# Substitutions in a helical minibinder against a DUF1844 protein

The starting design was a 90-residue minibinder against a bacterial DUF1844 domain-containing protein. All structures and outcomes here were computed, not measured.

Target sequence: MQSYALSAAECTLLHQAAGMAGDRLSRHENDAGVRVMETLIAQLETQPAKVRLSELQREVLGKMLMNISYDLLQADEDGQSALAETLAERLFEDEQGETE

Starting design: SPSPGTPAGRARRRRELKDARLYALKLIYNVEDAIATANVAIRKLSPIADESPAARELIKELEELKEELKEIKEELEEIAKEIRKEEKAV

Predicted structure:
Amino acid sequence: MQSYALSAAECTLLHQAAGMAGDRLSRHENDAGVRVMETLIAQLETQPAKVRLSELQREVLGKMLMNISYDLLQADEDGQSALAETLAERLFEDEQGETE
Amino acid sequence: SPSPGTPAGRARRRRELKDARLYALKLIYNVEDAIATANVAIRKLSPIADESPAARELIKELEELKEELKEIKEELEEIAKEIRKEEKAV
């Protein structure tokens, strides 16, 4: 588990990513993963200043954020696209196992 | 379009490379999704495989498809890495 400080925009992006992740995990019949994402979605709906994410959550959410970054780039929302990509890279870079 | 050597031209080139890289990552993710979906299908077909030659054949075809998809994923990963290197060099 690692803690991440989130802006309001990052919280919105992460909320969207968690929804996409949950949908994909449901199609793969990964019920434990779906429950993890449902819990995270409920937490993010409070717009927390920080969130704790497991290694599994970071990997899946980072991948969803890269897809979101692509969609934002297609919509000419370059700033938000960069924000989503940067957030994804933060999630990928913390695979060293440290807890914050 | 702006000349490649100008700040605006470099920004456009970086955006084009980012677009291509993110699309490659999207394809990788779709390939991973297809592999996982194939695994679910094999698991659902397995209980009836003894009774159904069609189910056995479909399982065989899904296993072959998974192997082809893994090869495609590896190729896309190399493409995305090459685009990232070019993007950083702009």

The binder's first helix lay along a mostly helical target surface. At one end, Arg15, Lys18 and Arg21 met the target's acidic residues. In the middle, Leu22, Tyr23, Leu25 and Lys26 covered target Met66, Ser69 and Tyr70. Further along, Tyr29, Glu32 and Asp33 faced a basic patch. From the second helix, Arg84 reached target Glu89.

Each mutant was built on the best design so far and compared with it. Residues belong to the binder unless marked as the target's.

## Leu22→Ala, Tyr29→Asp, Arg43→Asn

Leu22 rested on target Ser69 and Tyr70, Tyr29 lay against target Arg24, Lys63 and Met64, and Arg43 had no steady partner. The mutant ranked far lower, with no reliable placement on the target. Losing two large contact side chains together was the likely cause.

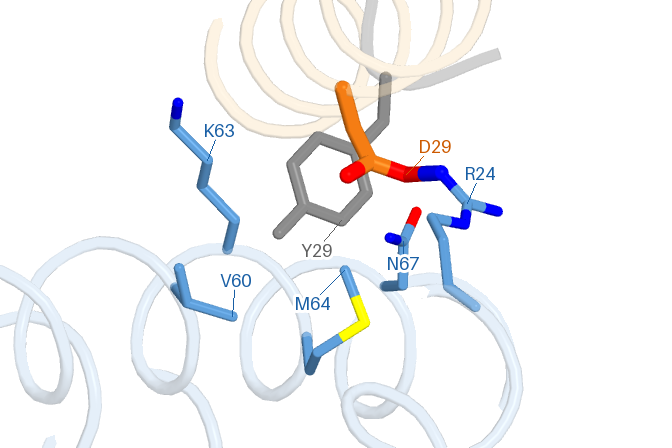
Tyr29→Asp near target Arg24, Lys63 and Met64, with the old side chain gray, the new one orange and target residues blue. Throughout, dashed lines are the polar contacts of just the one model drawn; only those that persist from model to model count as bonds in the text.

## Asp19→Asn, Ala36→Gly

Asp19 touched target Leu73 and hydrogen-bonded to target Gln74, while Ala36 sat against target His28. Predicted binding improved, and both substitutions were kept. Asn19 retained the same contacts and Gly36 only grazed the histidine, while Asp33 gained a backbone hydrogen bond to it and Glu32 paired with target Arg24. Removing a charge near the target's acidic patch may have helped, as may the extra room at position 36.

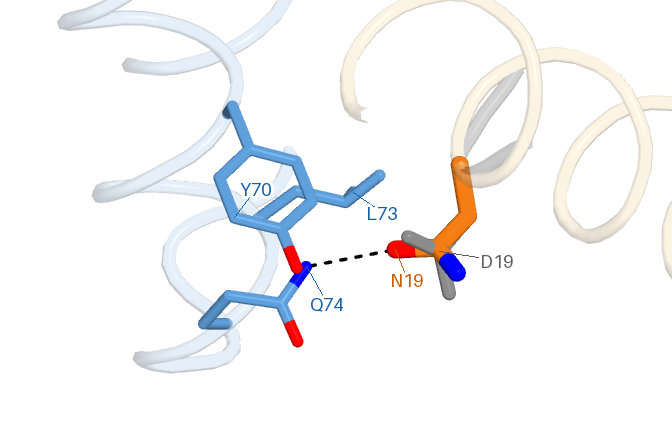
Asp19→Asn beside target Tyr70, Leu73 and Gln74.

## Asp33→Glu, Leu58→Ala, Lys73→Glu

Asp33 engaged target Arg24, Arg27 and His28, whereas Leu58 and Lys73 made no steady target contact. Predicted binding was essentially unchanged, so none was adopted. Glu33 formed salt bridges to both arginines, suggesting that either acid fitted here.

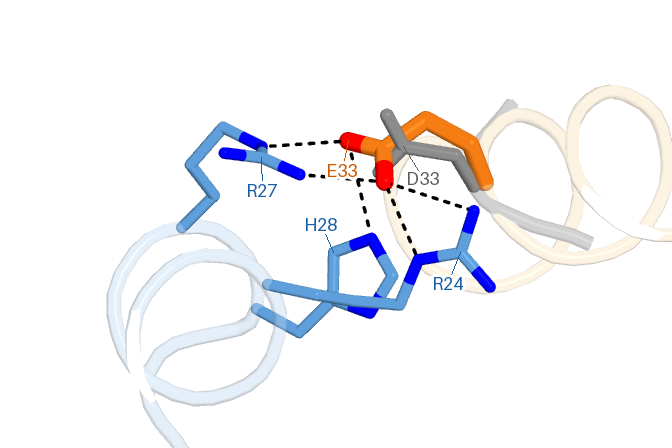
Asp33→Glu with target Arg24, Arg27 and His28.

## Thr6→Gly, Asn19→Asp, Ala20→Pro

Of these three, only Asn19 contacted the target, at Leu73 and Gln74. The mutant came out far behind in the prediction. Asp19 lay near the like charge of target Glu85, and Lys18 lost its bonds to target Ser81 and Glu85. Since the starting design had accommodated Asp19, the stronger suspect was proline distorting the helix.

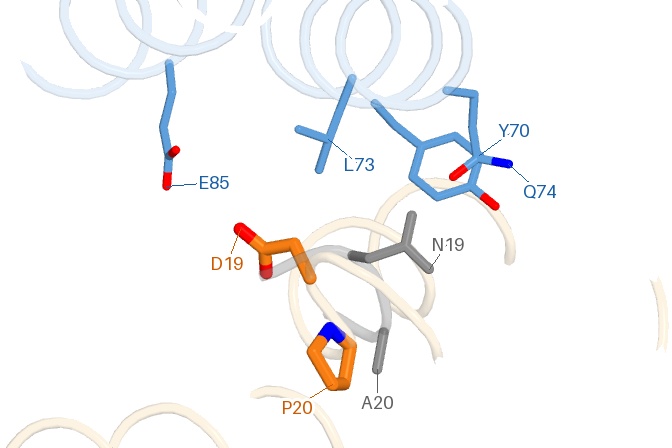
Asn19→Asp and Ala20→Pro near target Leu73, Gln74 and Glu85.

## Asp33→Glu, Arg84→Lys

Asp33 faced the target's basic patch, and Arg84 now bridged target Glu85 and Glu89. The mutant ranked about level and was set aside. Glu33 again reached both arginines, and Lys84 held only target Glu89, so one salt bridge there seemed sufficient in this combination.

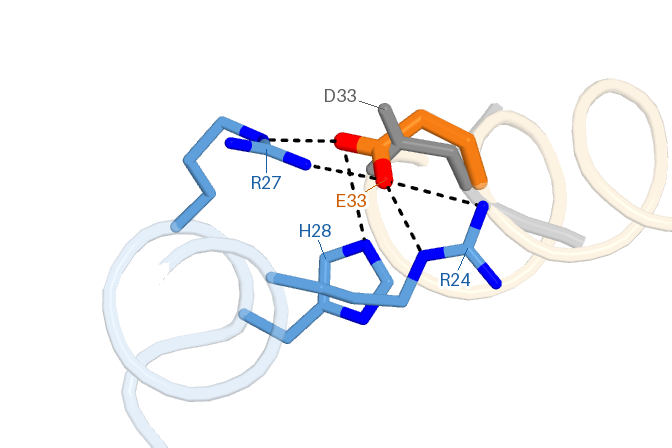
Asp33→Glu facing target Arg24, Arg27 and His28.

## Arg15→Lys, Glu32→Lys

Arg15 paired with target Asp76 and Asp78 and held target Leu73, partly through a hydrogen bond to its backbone. Glu32 paired with target Arg24 and Lys63. This mutant was predicted to bind much more weakly. Lys15 kept only the bridge to target Asp78, and Lys32 put a positive charge between two others. Both probably contributed.

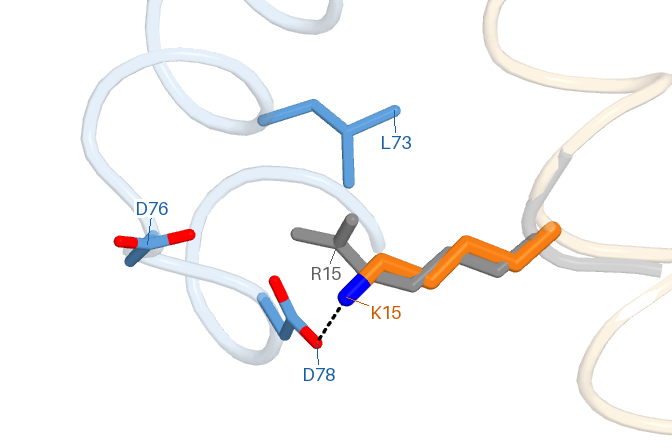
Arg15→Lys near target Leu73, Asp76 and Asp78.

## Tyr29→Leu, Asp33→Leu

Tyr29 lay against target Arg24, Met64 and Asn67, and Asp33 formed a salt bridge with target Arg27. The ranking hardly moved, and neither leucine was kept. Leu29 covered much the same surface, while Leu33 lost the bridge but leaned on target Arg24 and His28. Nonpolar contact could apparently stand in for polar interactions here.

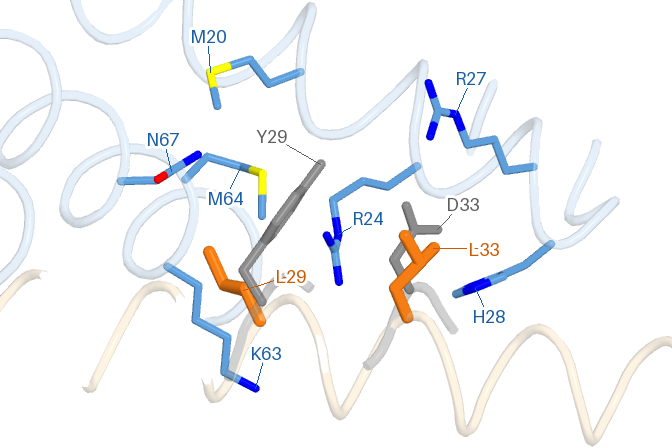
Tyr29→Leu and Asp33→Leu among target Arg24, Arg27, His28 and Met64.

## Arg43→Trp, Arg84→Val

In the best design so far, Arg43 paired with target Glu29, and Arg84 with target Glu85 and Glu89. Predicted binding was reduced. Trp43 merely brushed its neighbor and Val84 had no steady contact, so the lost charge pairs were the likely cost.

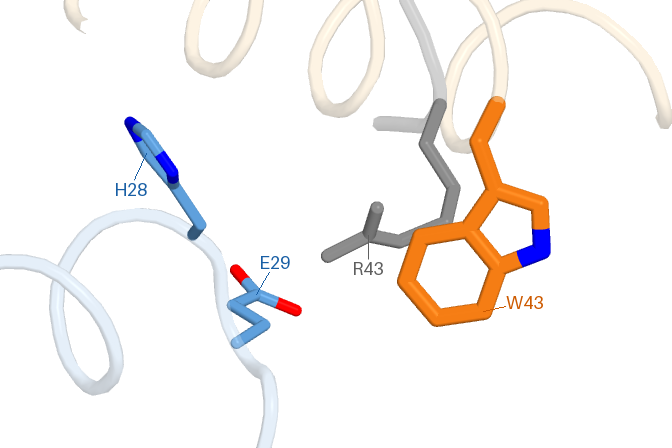
Arg43→Trp beside target His28 and Glu29.

## Arg15→Phe, Arg84→Tyr

Both arginines formed salt bridges, Arg15 with target Asp76 and Asp78, and Arg84 with target Glu85 and Glu89. The aromatic pair ranked far lower. Phe15 touched only target Leu73, Tyr84 scarcely reached target Glu89, and Lys18 also lost contacts. Neutral rings seemed a poor match for this acidic surface.

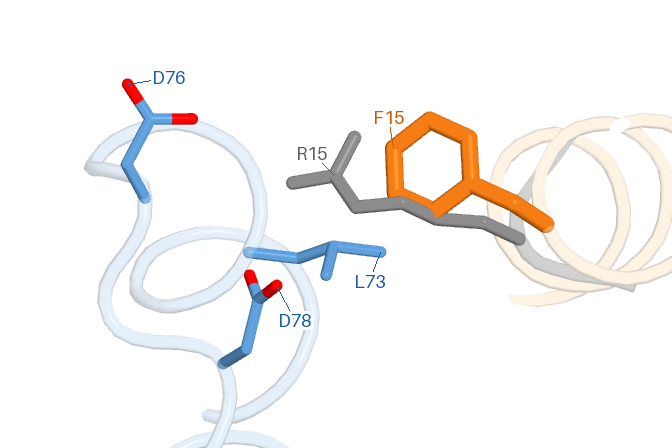
Arg15→Phe near target Leu73, Asp76 and Asp78.

## Lys18→Thr, Leu25→Lys, Arg43→Phe

Lys18 engaged target Leu73, Ser81 and Glu85, Leu25 touched target Met66, and Arg43 paired with target Glu29. The mutant fell behind in the prediction. Lys25 still met the methionine, but the short Thr18 lost its polar partners and Phe43 had no steady contact. Forfeiting those salt bridges plausibly explained the drop.

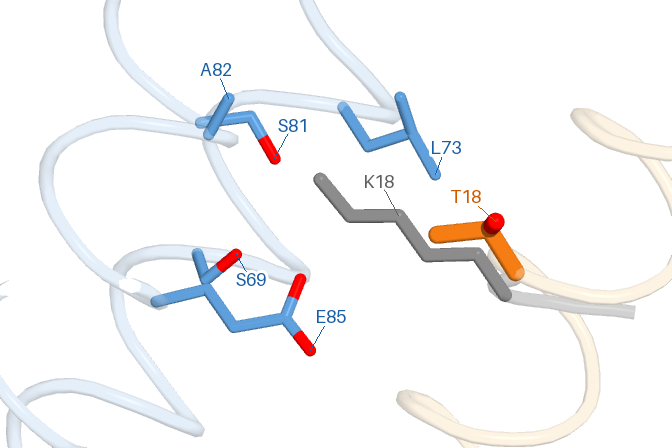
Lys18→Thr with target Leu73, Ser81 and Glu85.

## Leu25→Trp, Glu32→Asp

Leu25 contacted only target Met66, while Glu32 spanned target Arg24 and Lys63. Predicted binding stayed about the same, and the pair was not retained. Trp25 spread across target Lys63, Met66 and Phe92, but the shorter Asp32 reached only the lysine. A gain and a loss may have cancelled.

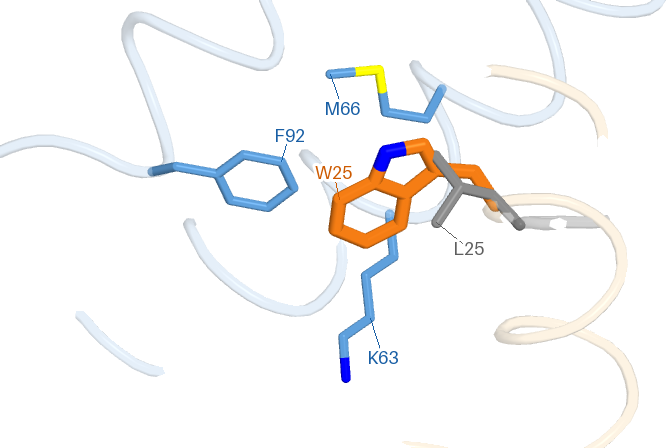
Leu25→Trp against target Lys63, Met66 and Phe92.

## Tyr29→Lys, Asp33→Ala

Tyr29 and Asp33 both touched target Arg24, with Asp33 also holding target Arg27 and His28. The mutant ranked much lower and could not be placed with confidence. Lysine probably brought repulsion to this basic patch, while alanine offered neither an acid's charge nor a leucine's bulk.

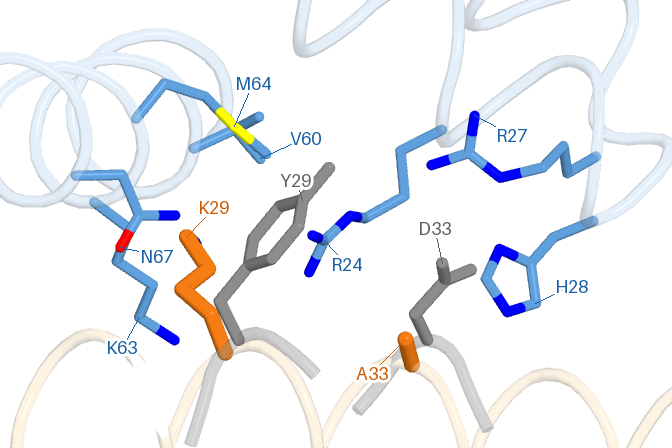
Tyr29→Lys and Asp33→Ala near target Arg24, Arg27, His28 and Lys63.

## Leu25→Trp, Thr37→Asp

Leu25 rested on target Met66, and Thr37 made only glancing contact with target His28. The mutant was predicted to bind more tightly and became the best design so far. Trp25 covered target Lys63, Met66 and Phe92 and made a backbone hydrogen bond with target Asn67, while Asp37 hydrogen-bonded to the histidine. The broad ring may have paid off with Glu32 intact, though Asp37 could equally have supplied the gain.

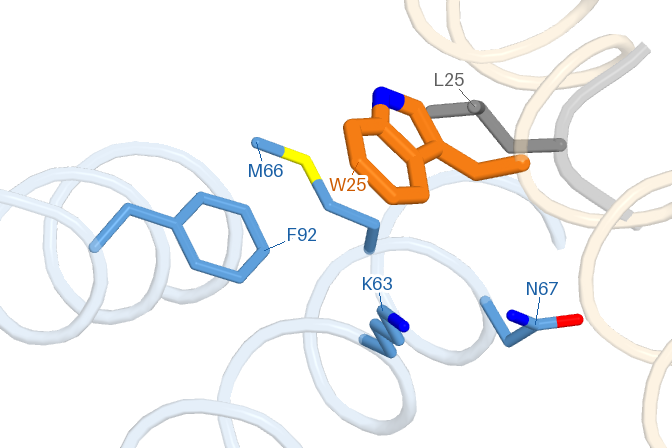
Leu25→Trp with target Lys63, Met66, Asn67 and Phe92.

## Leu22→Pro, Trp25→Gln

Leu22 sat on target Ser69 and Tyr70, and Trp25 reached from target Lys63 to Phe92. Predicted binding was greatly reduced. Pro22 kept only target Tyr70, Gln25 only target Met66, and Arg15 lost its hold on target Leu73 and Asp76. A disturbed helix and a smaller nonpolar contact were both plausible causes.

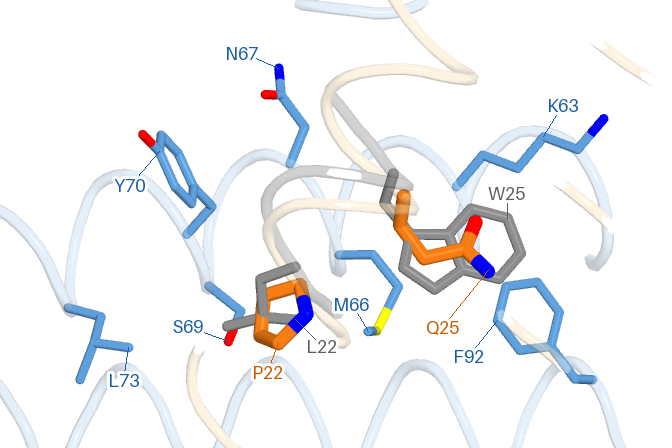
Leu22→Pro and Trp25→Gln near target Met66, Ser69, Tyr70 and Phe92.

## Leu22→Asn, Glu32→Lys

Leu22 covered target Ser69 and Tyr70, and Glu32 bridged target Arg24 and Lys63. This pair came out far behind, and the prediction gave no dependable binding arrangement. A polar amide in a nonpolar contact and a reversed charge probably both hurt, though neither was tested alone.

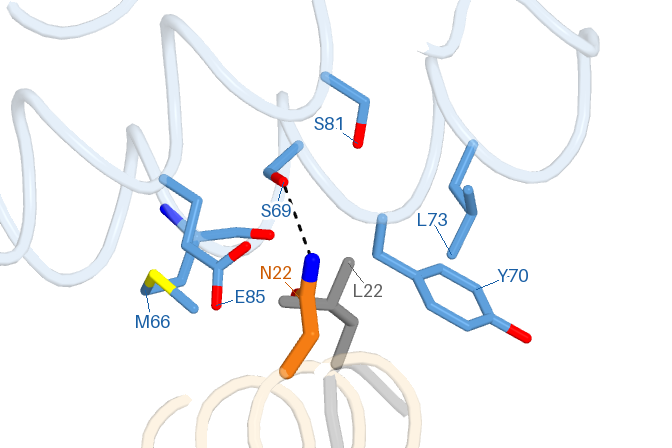
Leu22→Asn near target Met66, Ser69, Tyr70 and Leu73.

## Ala20→Lys, Lys26→Arg, Asp33→Glu

Ala20 had no steady partner, Lys26 now engaged target Asn67, Tyr70 and Asp71, and Asp33 faced the basic patch. The mutant ranked higher, and all three substitutions were carried forward. Arg26 added hydrogen bonds to the side chain and backbone of target Asn67, Glu33 bridged target Arg24 and Arg27, and Lys20 stayed clear of the target. Since Glu33 had appeared in two level mutants, arginine's extra hydrogen-bond donors were an attractive but unproven explanation.

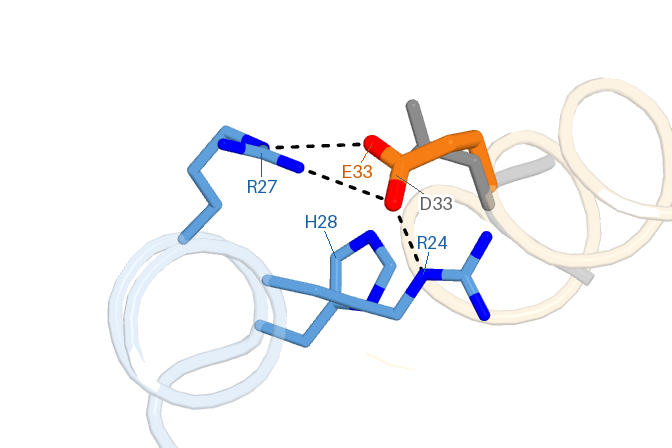
Asp33→Glu beside target Arg24, Arg27 and His28.

## Gly36→Ala, Arg84→Asn

Gly36 skimmed target His28, and Arg84 paired with target Glu85 and Glu89. Predicted binding weakened. Asn84 lost both bridges. Ala36 pressed against the histidine, which lost its hydrogen bond with Asp37 and exchanged one with Glu33 for another. Lost charge pairing, crowding or both may have been responsible.

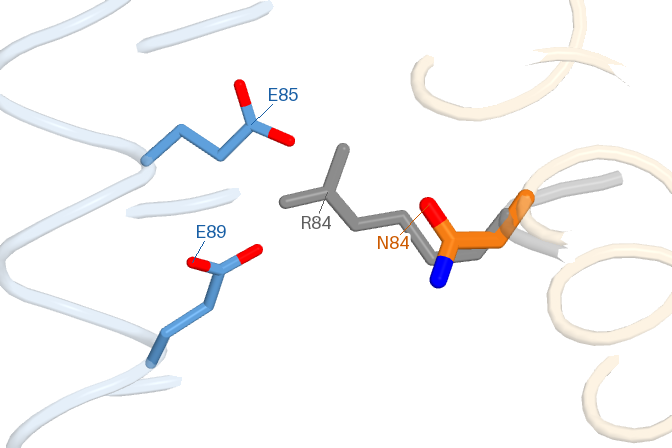
Arg84→Asn near target Glu85 and Glu89.

## The final design

The best design overall carried Asp19→Asn, Ala20→Lys, Leu25→Trp, Lys26→Arg, Asp33→Glu, Ala36→Gly and Thr37→Asp. It ranked far above the starting design, and its interface was predicted with confidence.

Final sequence: SPSPGTPAGRARRRRELKNKRLYAWRLIYNVEEAIGDANVAIRKLSPIADESPAARELIKELEELKEELKEIKEELEEIAKEIRKEEKAV

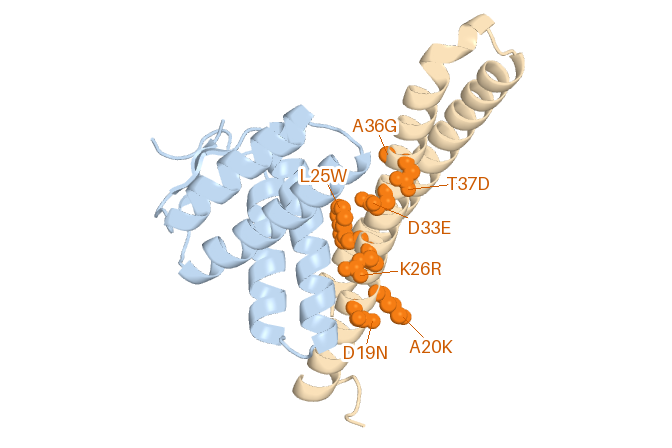
The final complex, with the target pale blue, the binder pale orange and side chains that differ from the start as orange spheres.

## What this target wants

The predictions favored an unbroken helix with a largely nonpolar center and complementary charges on either side, although every substitution was judged in combination with others.

At the target's acidic end, they favored Arg15 for its Asp76 and Asp78, Lys18 for its Ser81 and Glu85, a neutral Asn19, and a basic residue at position 84 for its Glu89. In the center, they favored Leu22 on target Tyr70, a broad ring at position 25 over target Met66 and Phe92, and Arg26 beside target Asn67 and Asp71.

The target's basic patch suited tyrosine or leucine at position 29, an acid at 32, and an acid or leucine at 33. Gly36 and Asp37 suited target His28, and Arg43 paired with target Glu29.

The changes to avoid, judging by the lower-ranked mutants, were proline in the contact helix, small or polar replacements for Leu22, a charge at position 29, lysine at 32, and loss of the basic side chains facing the target's acids.